Mutating a minibinder against a CheW-like domain-containing protein

A proline sits in a loop of the target, a CheW-like domain-containing protein, offering its ring to a binder alongside leucines from nearby strands.

The target sequence: MSDARVVRLLVFRVGQLVCAAEADRVREILPRLAPTRIPGAPPVVAGLMNVRGTLVTVVEGWRALRQPPPPAEAGEGAGGSGTTVLLEVDGGKKVLGFTVDEVVDLLSVGGEALERRQALPGIDPTLVRAVGRRAGQLFVVLDTDALLTPILSS

The 74-residue starting minibinder: NELIKRIFILEFIPDSEEQILPSVDDLKDLISDFPGLTYHITFKSKDEKELKEAEKEFEEEFKDYDVKLKFELQ

Computed backbone of the complex, before any changes:
């Protein structure tokens, strides 16, 4: 049996949207930590993190995907609930942090199990690479380059 | 080109994890991603040799940038 057609996906939730990114794009998964604010950056940019010498710009996932903010962070505080996923973009030339409400699963699926170019309510179709199902629930495989590259202009 | 140029104050200090000073390229990428700021960057370390090498390299590499560098031995 050939495994050349297997796609590994990190499935996560941002607001009401269940999404996935190709696991090959995921560098690391970290607890959500408060980044250093970058003056004048757009609200979708949460700030800057130093991850063991690598400077990582952190994107607020709920803002990028136009989702409701996460449930009240227990009286406000650095490092509320949630997770920051470090994603490679631009062919691996950049690593960005992307905040999600929850990491749901790590799946291996046959590529033929994914349906391309489906419109789903609540998400810009240009950000959708494919749609899949997990236990009867639909999830969106995000085009992470399309989503994240415009935020950094380059 | 903003009408008001904001100052981004950055401080890199050792912590309980292996703390490595960011590279010249990391800082140039940051500045490229967020232009129009004045960067005030302080590098702190207990390793005097590391600081002197960083000072020499960074001052040369950033002399034409809107960056103020400070190197502090802890």
């Amino acid at each position: 049996m050939s495994d050349a057609r297997v796609v590994r996906l990190l499935v996560f939730r941002v607001g009401q949207l269940v999404c996935a990114a190709e696991a090959d794009r995921v560098r690391e998964i970290l607890p959500r930590l408060a980044p250093t604010r970058i003056p004048g950056a757009p609200p979708v940019v949460a700030g800057l993190m130093n991850v063991r010498g690598t400077l990582v710009t952190v994107v607020e996932g709920w803002r990028a995907l136009r989702q409701p903010p996460p449930p009240a962070e227990a009286g406000e505080g650095a490092g509320g609930s949630g997770t920051t996923v470090l994603l490679e973009v631009d062919g691996g030339k950049k690593v960005l942090g992307f905040t999600v409400d929850e990491v749901v699963d790590l799946l291996s699926v046959g590529g033929e199990a994914l349906e391309r170019r489906q419109a789903l309510p609540g998400i810009d179709p240009t950000l959708v690479r494919a749609v899949g199902r997990r236990a009867g629930q639909l999830f969106v495989v995000l085009d992470t380059d399309a989503l994240l590259t415009p935020i950094l202009s380059s | 080109n903003e009408l008001i140029k904001r100052i981004f104050i950055l401080e890199f200090i050792p912590d309980s994890e292996e703390q490595i000073l960011p590279s010249v390229d990391d800082l140039k990428d940051l500045i490229s991603d967020f232009p129009g700021l004045t960067y005030h960057i302080t590098f702190k370390s207990k390793d005097e040799k590391e600081l002197k090498e960083a000072e020499k390299e960074f001052e040369e590499e950033f002399k034409d940038y809107d960056v103020k560098l400070k190197f502090e031995l802890q």

All structures here are computed, and whether a mutation helps or hurts binding is a prediction that no measurement has confirmed.

At the start, the binder's Arg6, Phe8 and Leu37 gather around that proline, target Pro39, while its Phe12, Pro22 and Asp26 lie against target Leu55. Each round mutates the current lead, initially the starting binder.

1. What happens on changing phenylalanine 12 to isoleucine, glutamine 19 to arginine, leucine 37 to isoleucine and glutamate 57 to valine? The variant is predicted to bind far worse and is dropped. In the lead, strand residue Phe12 rests on target Leu55, loop residues Gln19 and Leu37 respectively graze target Asn50 and cover Pro39, and helical Glu57 makes no lasting contact. The variant cannot be placed reliably on the target, and no single mutation can be blamed.

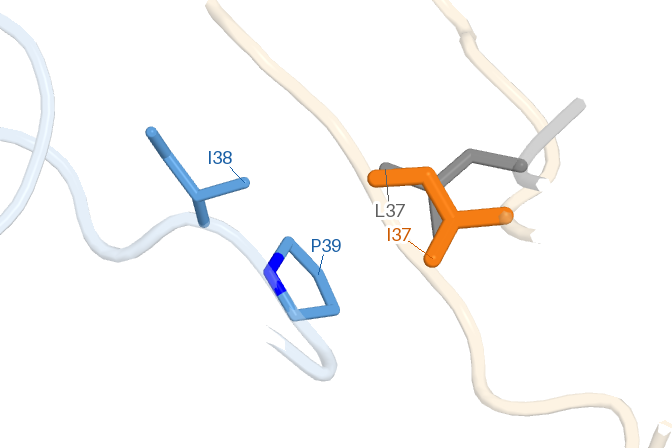
Leucine 37 to isoleucine, with the old side chain gray, the new one orange, and target Ile38 and Pro39 blue. Throughout, dashed lines are the polar contacts of just the one model drawn; the discussion ignores those that don't recur across predictions.

2. How does phenylalanine 8 to lysine fare? By the model, it is far less likely to bind, so the lead stays. From the binder's first strand, Phe8 presses against target Arg37, Ile38, Pro39 and Leu48. Lysine yields no dependable complex, probably because it brings a charge to a largely nonpolar patch bordered by an arginine.

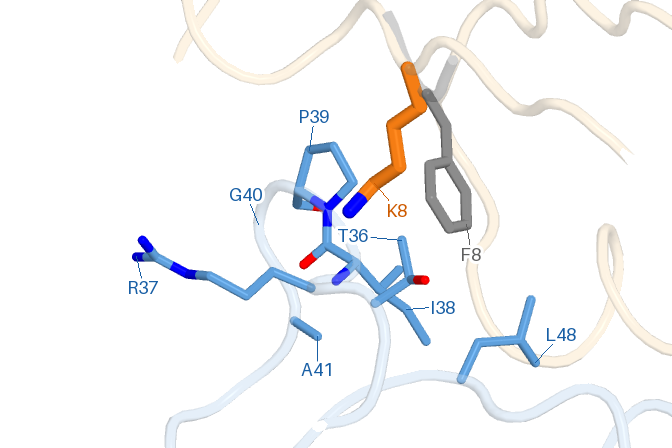
Phenylalanine 8 to lysine, overlaid on the lead's pose, with target Thr36 through Ala41 and Leu48.

3. What does aspartate 26 to tyrosine do? Predicted binding is far worse, and aspartate stays. Asp26, in the binder's first helix, lies against target Leu55. The variant's placement is uncertain, but a bulky ring may not fit where the helix meets the target.

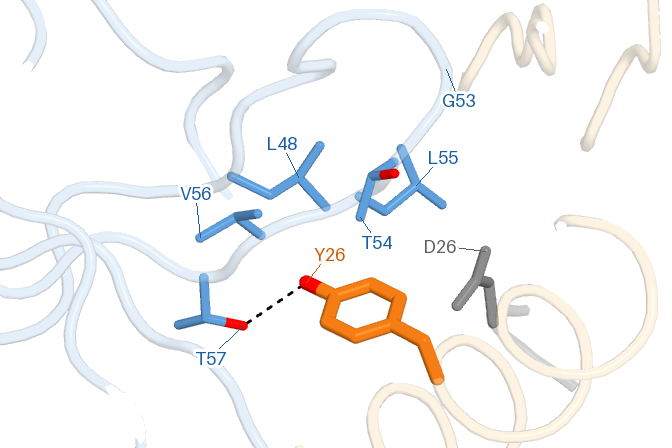
Aspartate 26 to tyrosine, with target Leu48 and Gly53 through Thr57.

4. And leucine 30 to tyrosine, a turn along the same helix? This design is predicted to bind far worse and is set aside. Binder Leu30 makes a hydrophobic contact with target Leu48, whereas tyrosine gives no trustworthy arrangement. Its larger, polar-tipped ring plausibly disturbs the fit between the leucines.

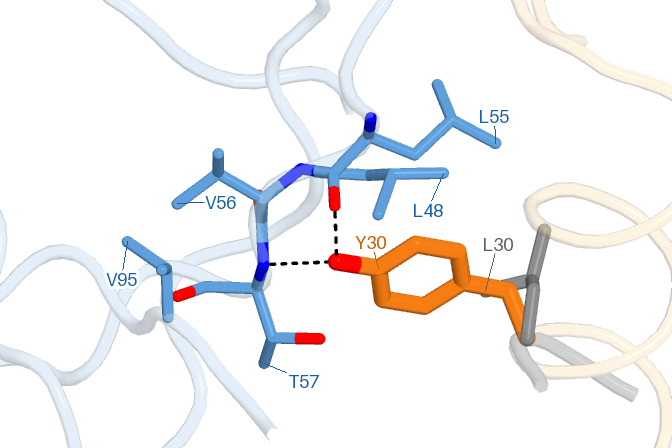
Leucine 30 to tyrosine, with target Leu48, Leu55, Val56, Thr57 and Val95.

5. What follows from phenylalanine 8 to methionine, glutamate 18 to leucine, glutamine 19 to glutamate and aspartate 29 to alanine? The model finds the combination less likely to bind, and it is not kept. Met8 retains the ring's partners and adds target Thr36, Glu19 still brushes target Asn50, and binder Phe12 now reaches Asn50. Loop position 18 and helix position 29 lose faint contacts with target Arg52 and Lys94, respectively. These shifts do not single out a cause.

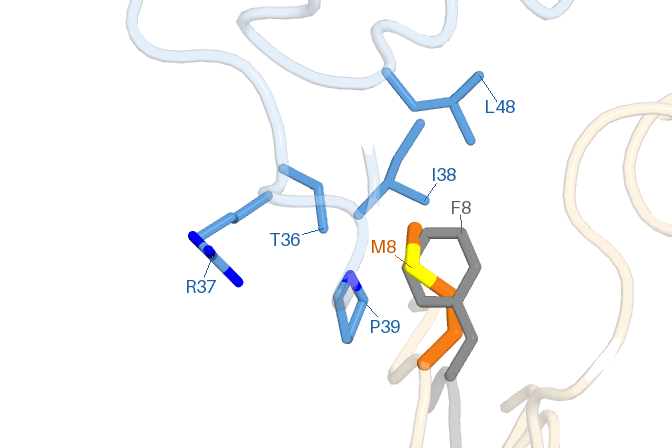
Phenylalanine 8 to methionine, with target Thr36 through Pro39 and Leu48.

6. What about phenylalanine 8 to alanine? It is predicted to bind far worse, leaving the lead unchanged. No reliable complex emerges, presumably because a methyl group cannot span the target surface from Pro39 to Leu48 as the ring does.

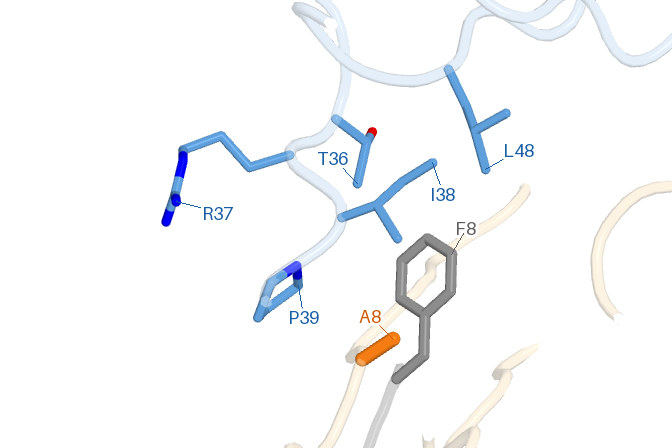
Phenylalanine 8 to alanine, with target Thr36 through Pro39 and Leu48.

7. How do arginine 6 to proline, phenylalanine 8 to leucine, aspartate 33 to glutamate and leucine 37 to phenylalanine fare together? The variant is far less likely to bind, by the model, and is discarded. In the lead, positions 6, 8 and 37 meet target Pro39, and helical Asp33 forms a salt bridge with target Lys94. Reshaping the proline's surroundings may be costly, but the new contacts are uncertain and the effects inseparable.

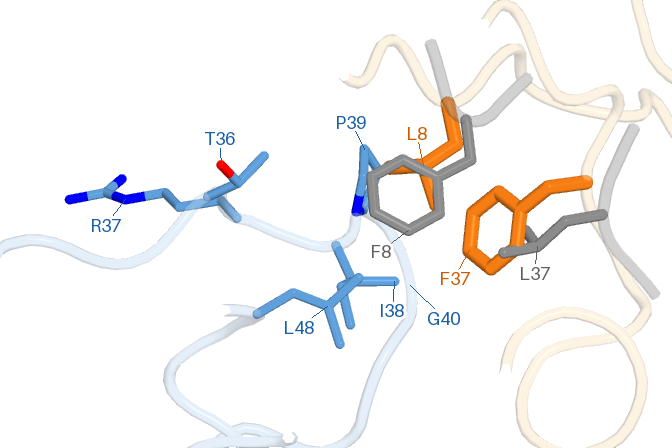
Phenylalanine 8 to leucine and leucine 37 to phenylalanine, with target Thr36 through Gly40 and Leu48.

8. What comes of alanine 54 to methionine? The design is predicted to bind better and becomes the current lead. Neither side chain at this second-helix position holds a contact with the target. Elsewhere, binder Phe12 gains target Asn50, while binder Phe34 loses target Ala41. Methionine might adjust the binder's own packing, but the contacts do not establish a reason.

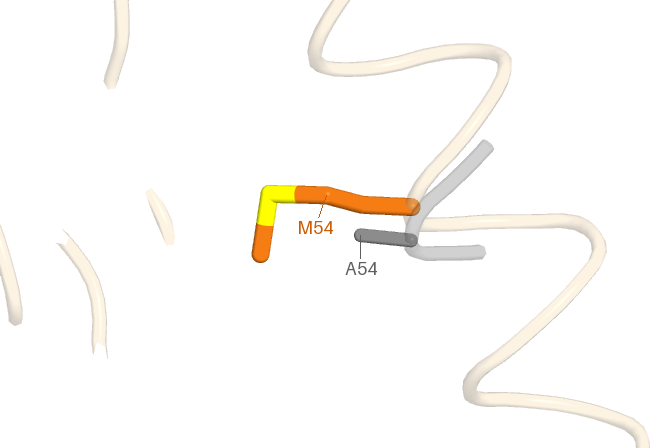
Alanine 54 to methionine, with no target residue near enough to draw.

9. How does lysine 68 to glutamate compare? Predicted binding is about the same, so lysine remains. This third-strand position engages the target with neither charge, which may explain the tolerance. Binder Leu10 picks up target Leu48, without evident benefit.

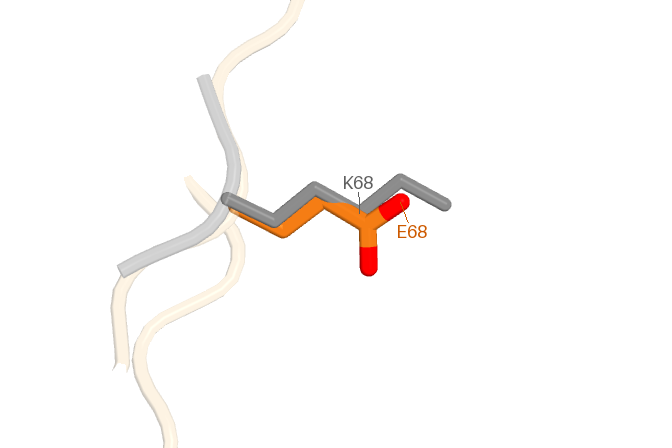
Lysine 68 to glutamate, with no target residue near enough to draw.

10. What does glutamine 19 to glutamate do alone? The model finds it about as likely to bind, and the lead stands. The binder's loop loses a glancing touch on target Asn50, suggesting that this touch contributes little.

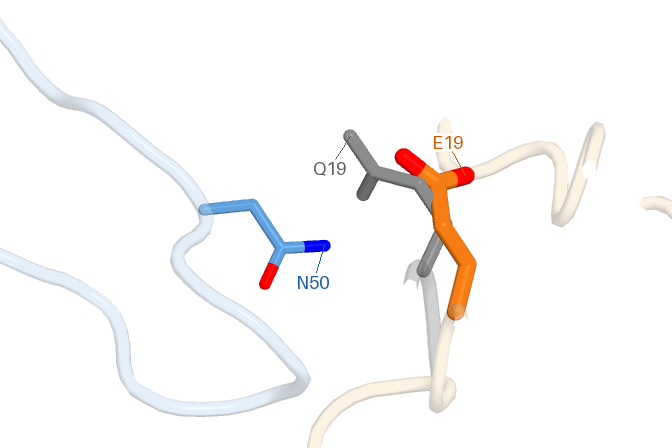
Glutamine 19 to glutamate, with target Asn50.

11. What is the effect of phenylalanine 8 to tyrosine? The variant is predicted to bind far worse and is dropped. Tyrosine only adds a hydroxyl, yet the ring's fit against the target's proline loop and Leu48 gives way to an uncertain placement. The patch may lack either room or a hydrogen-bond partner for that group.

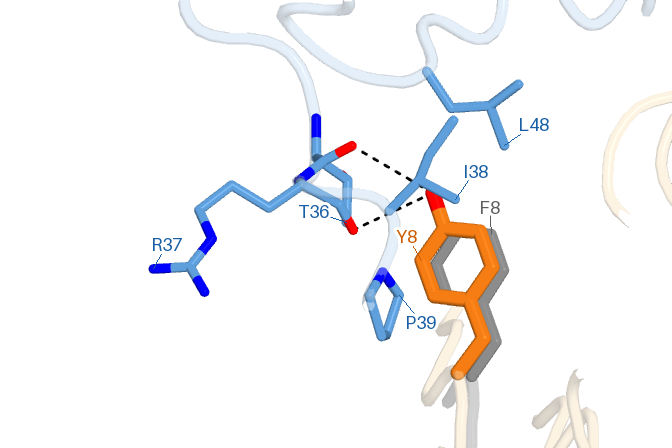
Phenylalanine 8 to tyrosine, with target Thr36 through Pro39 and Leu48.

12. What about aspartate 26 to serine? By the model, the design is more likely to bind, and it takes over as the current lead. Where aspartate simply rests against target Leu55, serine hydrogen-bonds to that residue's backbone. Binder Leu27 also settles on Leu55, and binder Leu10 on target Leu48. A small, uncharged side chain may let the helix sit closer, consistent with tyrosine's result here.

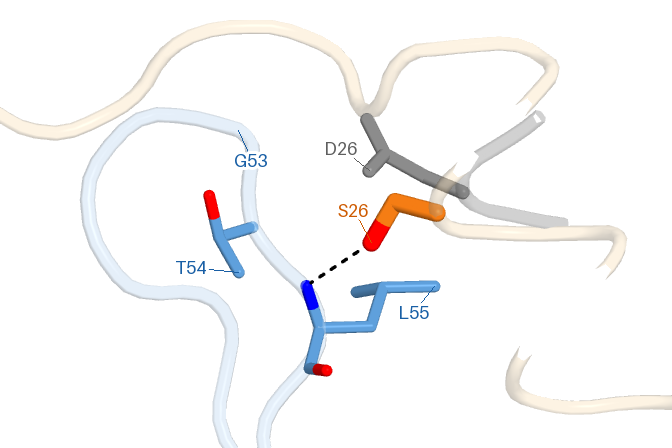
Aspartate 26 to serine, with target Gly53, Thr54 and Leu55.

13. What results from glutamate 2 to proline, proline 14 to lysine, isoleucine 20 to threonine and phenylalanine 62 to leucine? The combination is predicted to bind better, and all four mutations enter the current lead. Loop residue Thr20 keeps isoleucine's backbone hydrogen bond to target Asn50 and its contacts with target Arg52 and Gly53. Positions 2 (loop), 14 (first strand) and 62 (second helix) have no persistent target contact before or after. Binder Ser26 now also nestles against target Leu55, but no one mutation can take the credit.

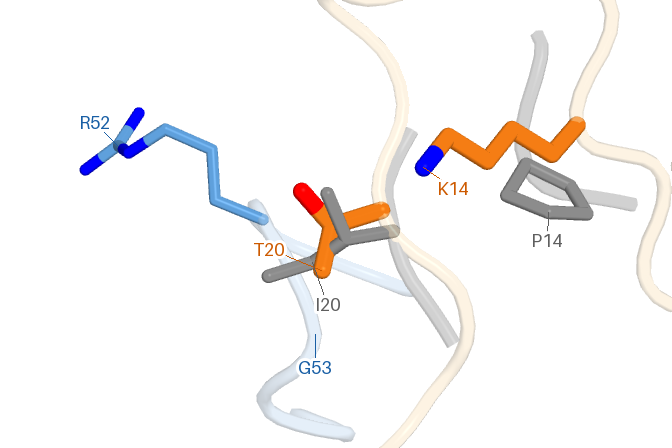
Isoleucine 20 to threonine and proline 14 to lysine, with target Arg52 and Gly53.

14. How does phenylalanine 8 to methionine fare alone? It is less likely to bind, by the model, so Phe8 stays. Methionine holds target Ile38, Pro39 and Leu48 but gives up Thr36 and Arg37. A flexible hydrophobic chain seems to be only a partial substitute for the flat ring.

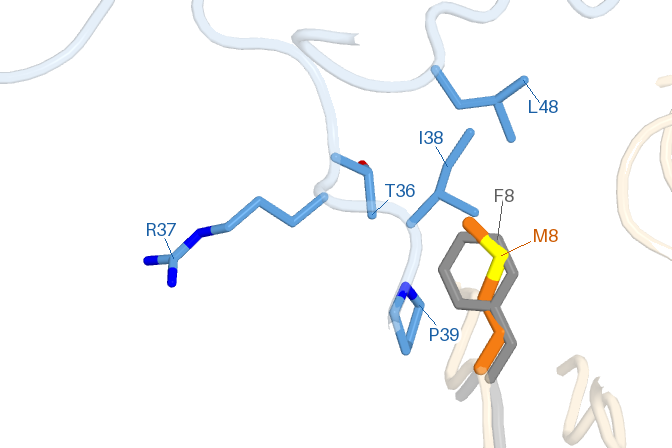
Phenylalanine 8 to methionine, with target Thr36 through Pro39 and Leu48.

15. What does glutamate 55 to aspartate do? Predicted binding is essentially unchanged, and the mutation is not adopted. The second-helix side chain shortens but keeps its charge, and neither version steadily touches the target.

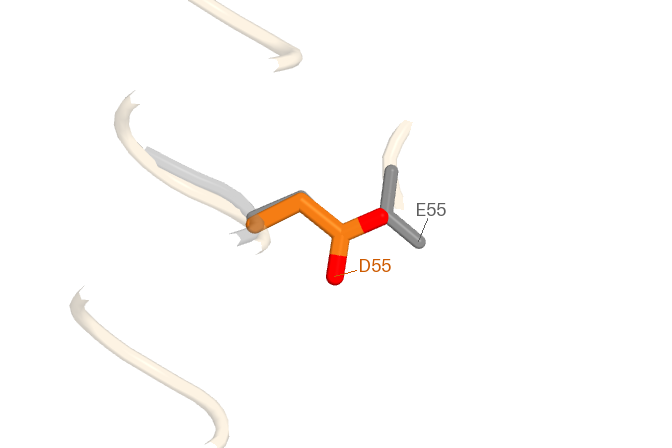
Glutamate 55 to aspartate, with no target residue near enough to draw.

16. What happens with phenylalanine 8 to leucine, serine 26 to lysine, leucine 30 to tryptophan and phenylalanine 34 to leucine? The model finds this variant far less likely to bind, and the lead holds. The mutations remove the ring beside target Pro39, the hydroxyl bonded to Leu55, the leucine against Leu48 and Leu55, and the loop ring covering Ile38, Ala41 and Thr57. No dependable complex results. Crowding along the helix and gaps elsewhere could both contribute.

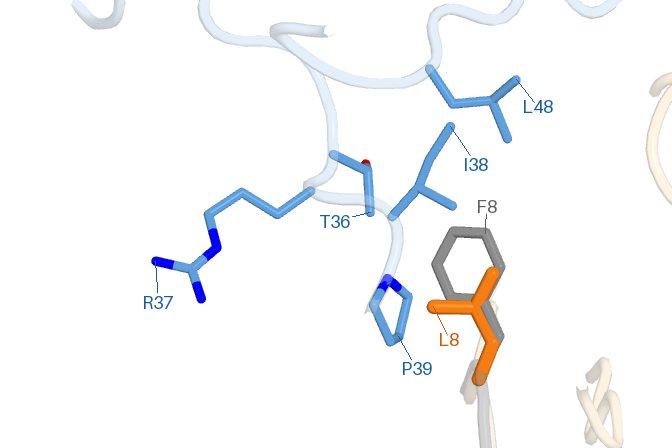
Phenylalanine 8 to leucine, overlaid on the lead's pose, with target Thr36 through Pro39 and Leu48.

17. And leucine 37 to phenylalanine by itself? It is predicted to bind far worse, so leucine stays. The new ring still meets target Pro39, but binder Arg6 loses that proline, Phe8 loses target Thr36, and Leu10 loses target Leu48. Extra bulk in this loop may push the binder's first strand out of position.

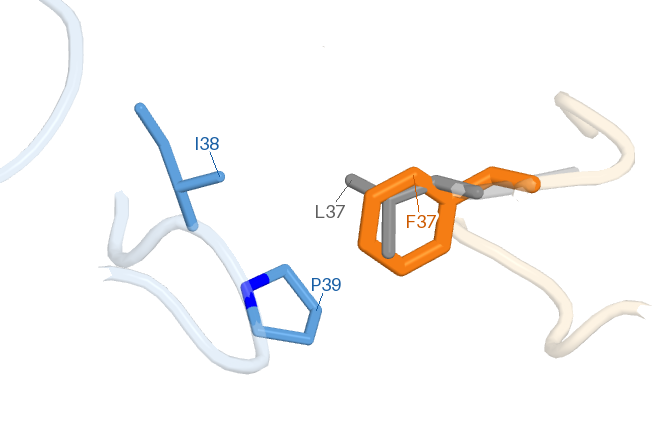
Leucine 37 to phenylalanine, with target Ile38 and Pro39.

The best design overall is the lead from round 13, which also carries Met54 and Ser26 from rounds 8 and 12. It is predicted to bind far better than the start, with a confidently modelled interface.

Its sequence: NPLIKRIFILEFIKDSEEQTLPSVDSLKDLISDFPGLTYHITFKSKDEKELKEMEKEFEEELKDYDVKLKFELQ

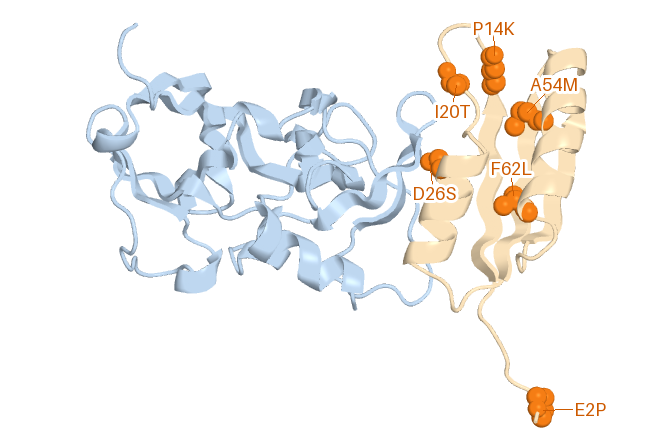
The final complex, with the target pale blue, the binder pale orange, and side chains that differ from the start as orange spheres.

Around target Pro39, the predictions favor a closely fitted hydrophobic surface: phenylalanine at binder position 8 and leucine at 37, accompanied by Arg6. Along target Leu48 and Leu55, they favor leucine at 30 and a small hydrogen-bonding serine at 26, with Leu10, Phe12, Pro22 and Leu27 adding nonpolar contact. The modelled interface also includes binder Phe34 against target Ile38, backbone hydrogen bonds from Thr20 to target Asn50 and Ser23 to target Gly53, and Asp33's salt bridge to target Lys94, though none of these is tested alone. The predictions argue against lysine, alanine, tyrosine and, less severely, methionine at position 8, and against the bulky aromatic rings tried at 26, 30 and 37.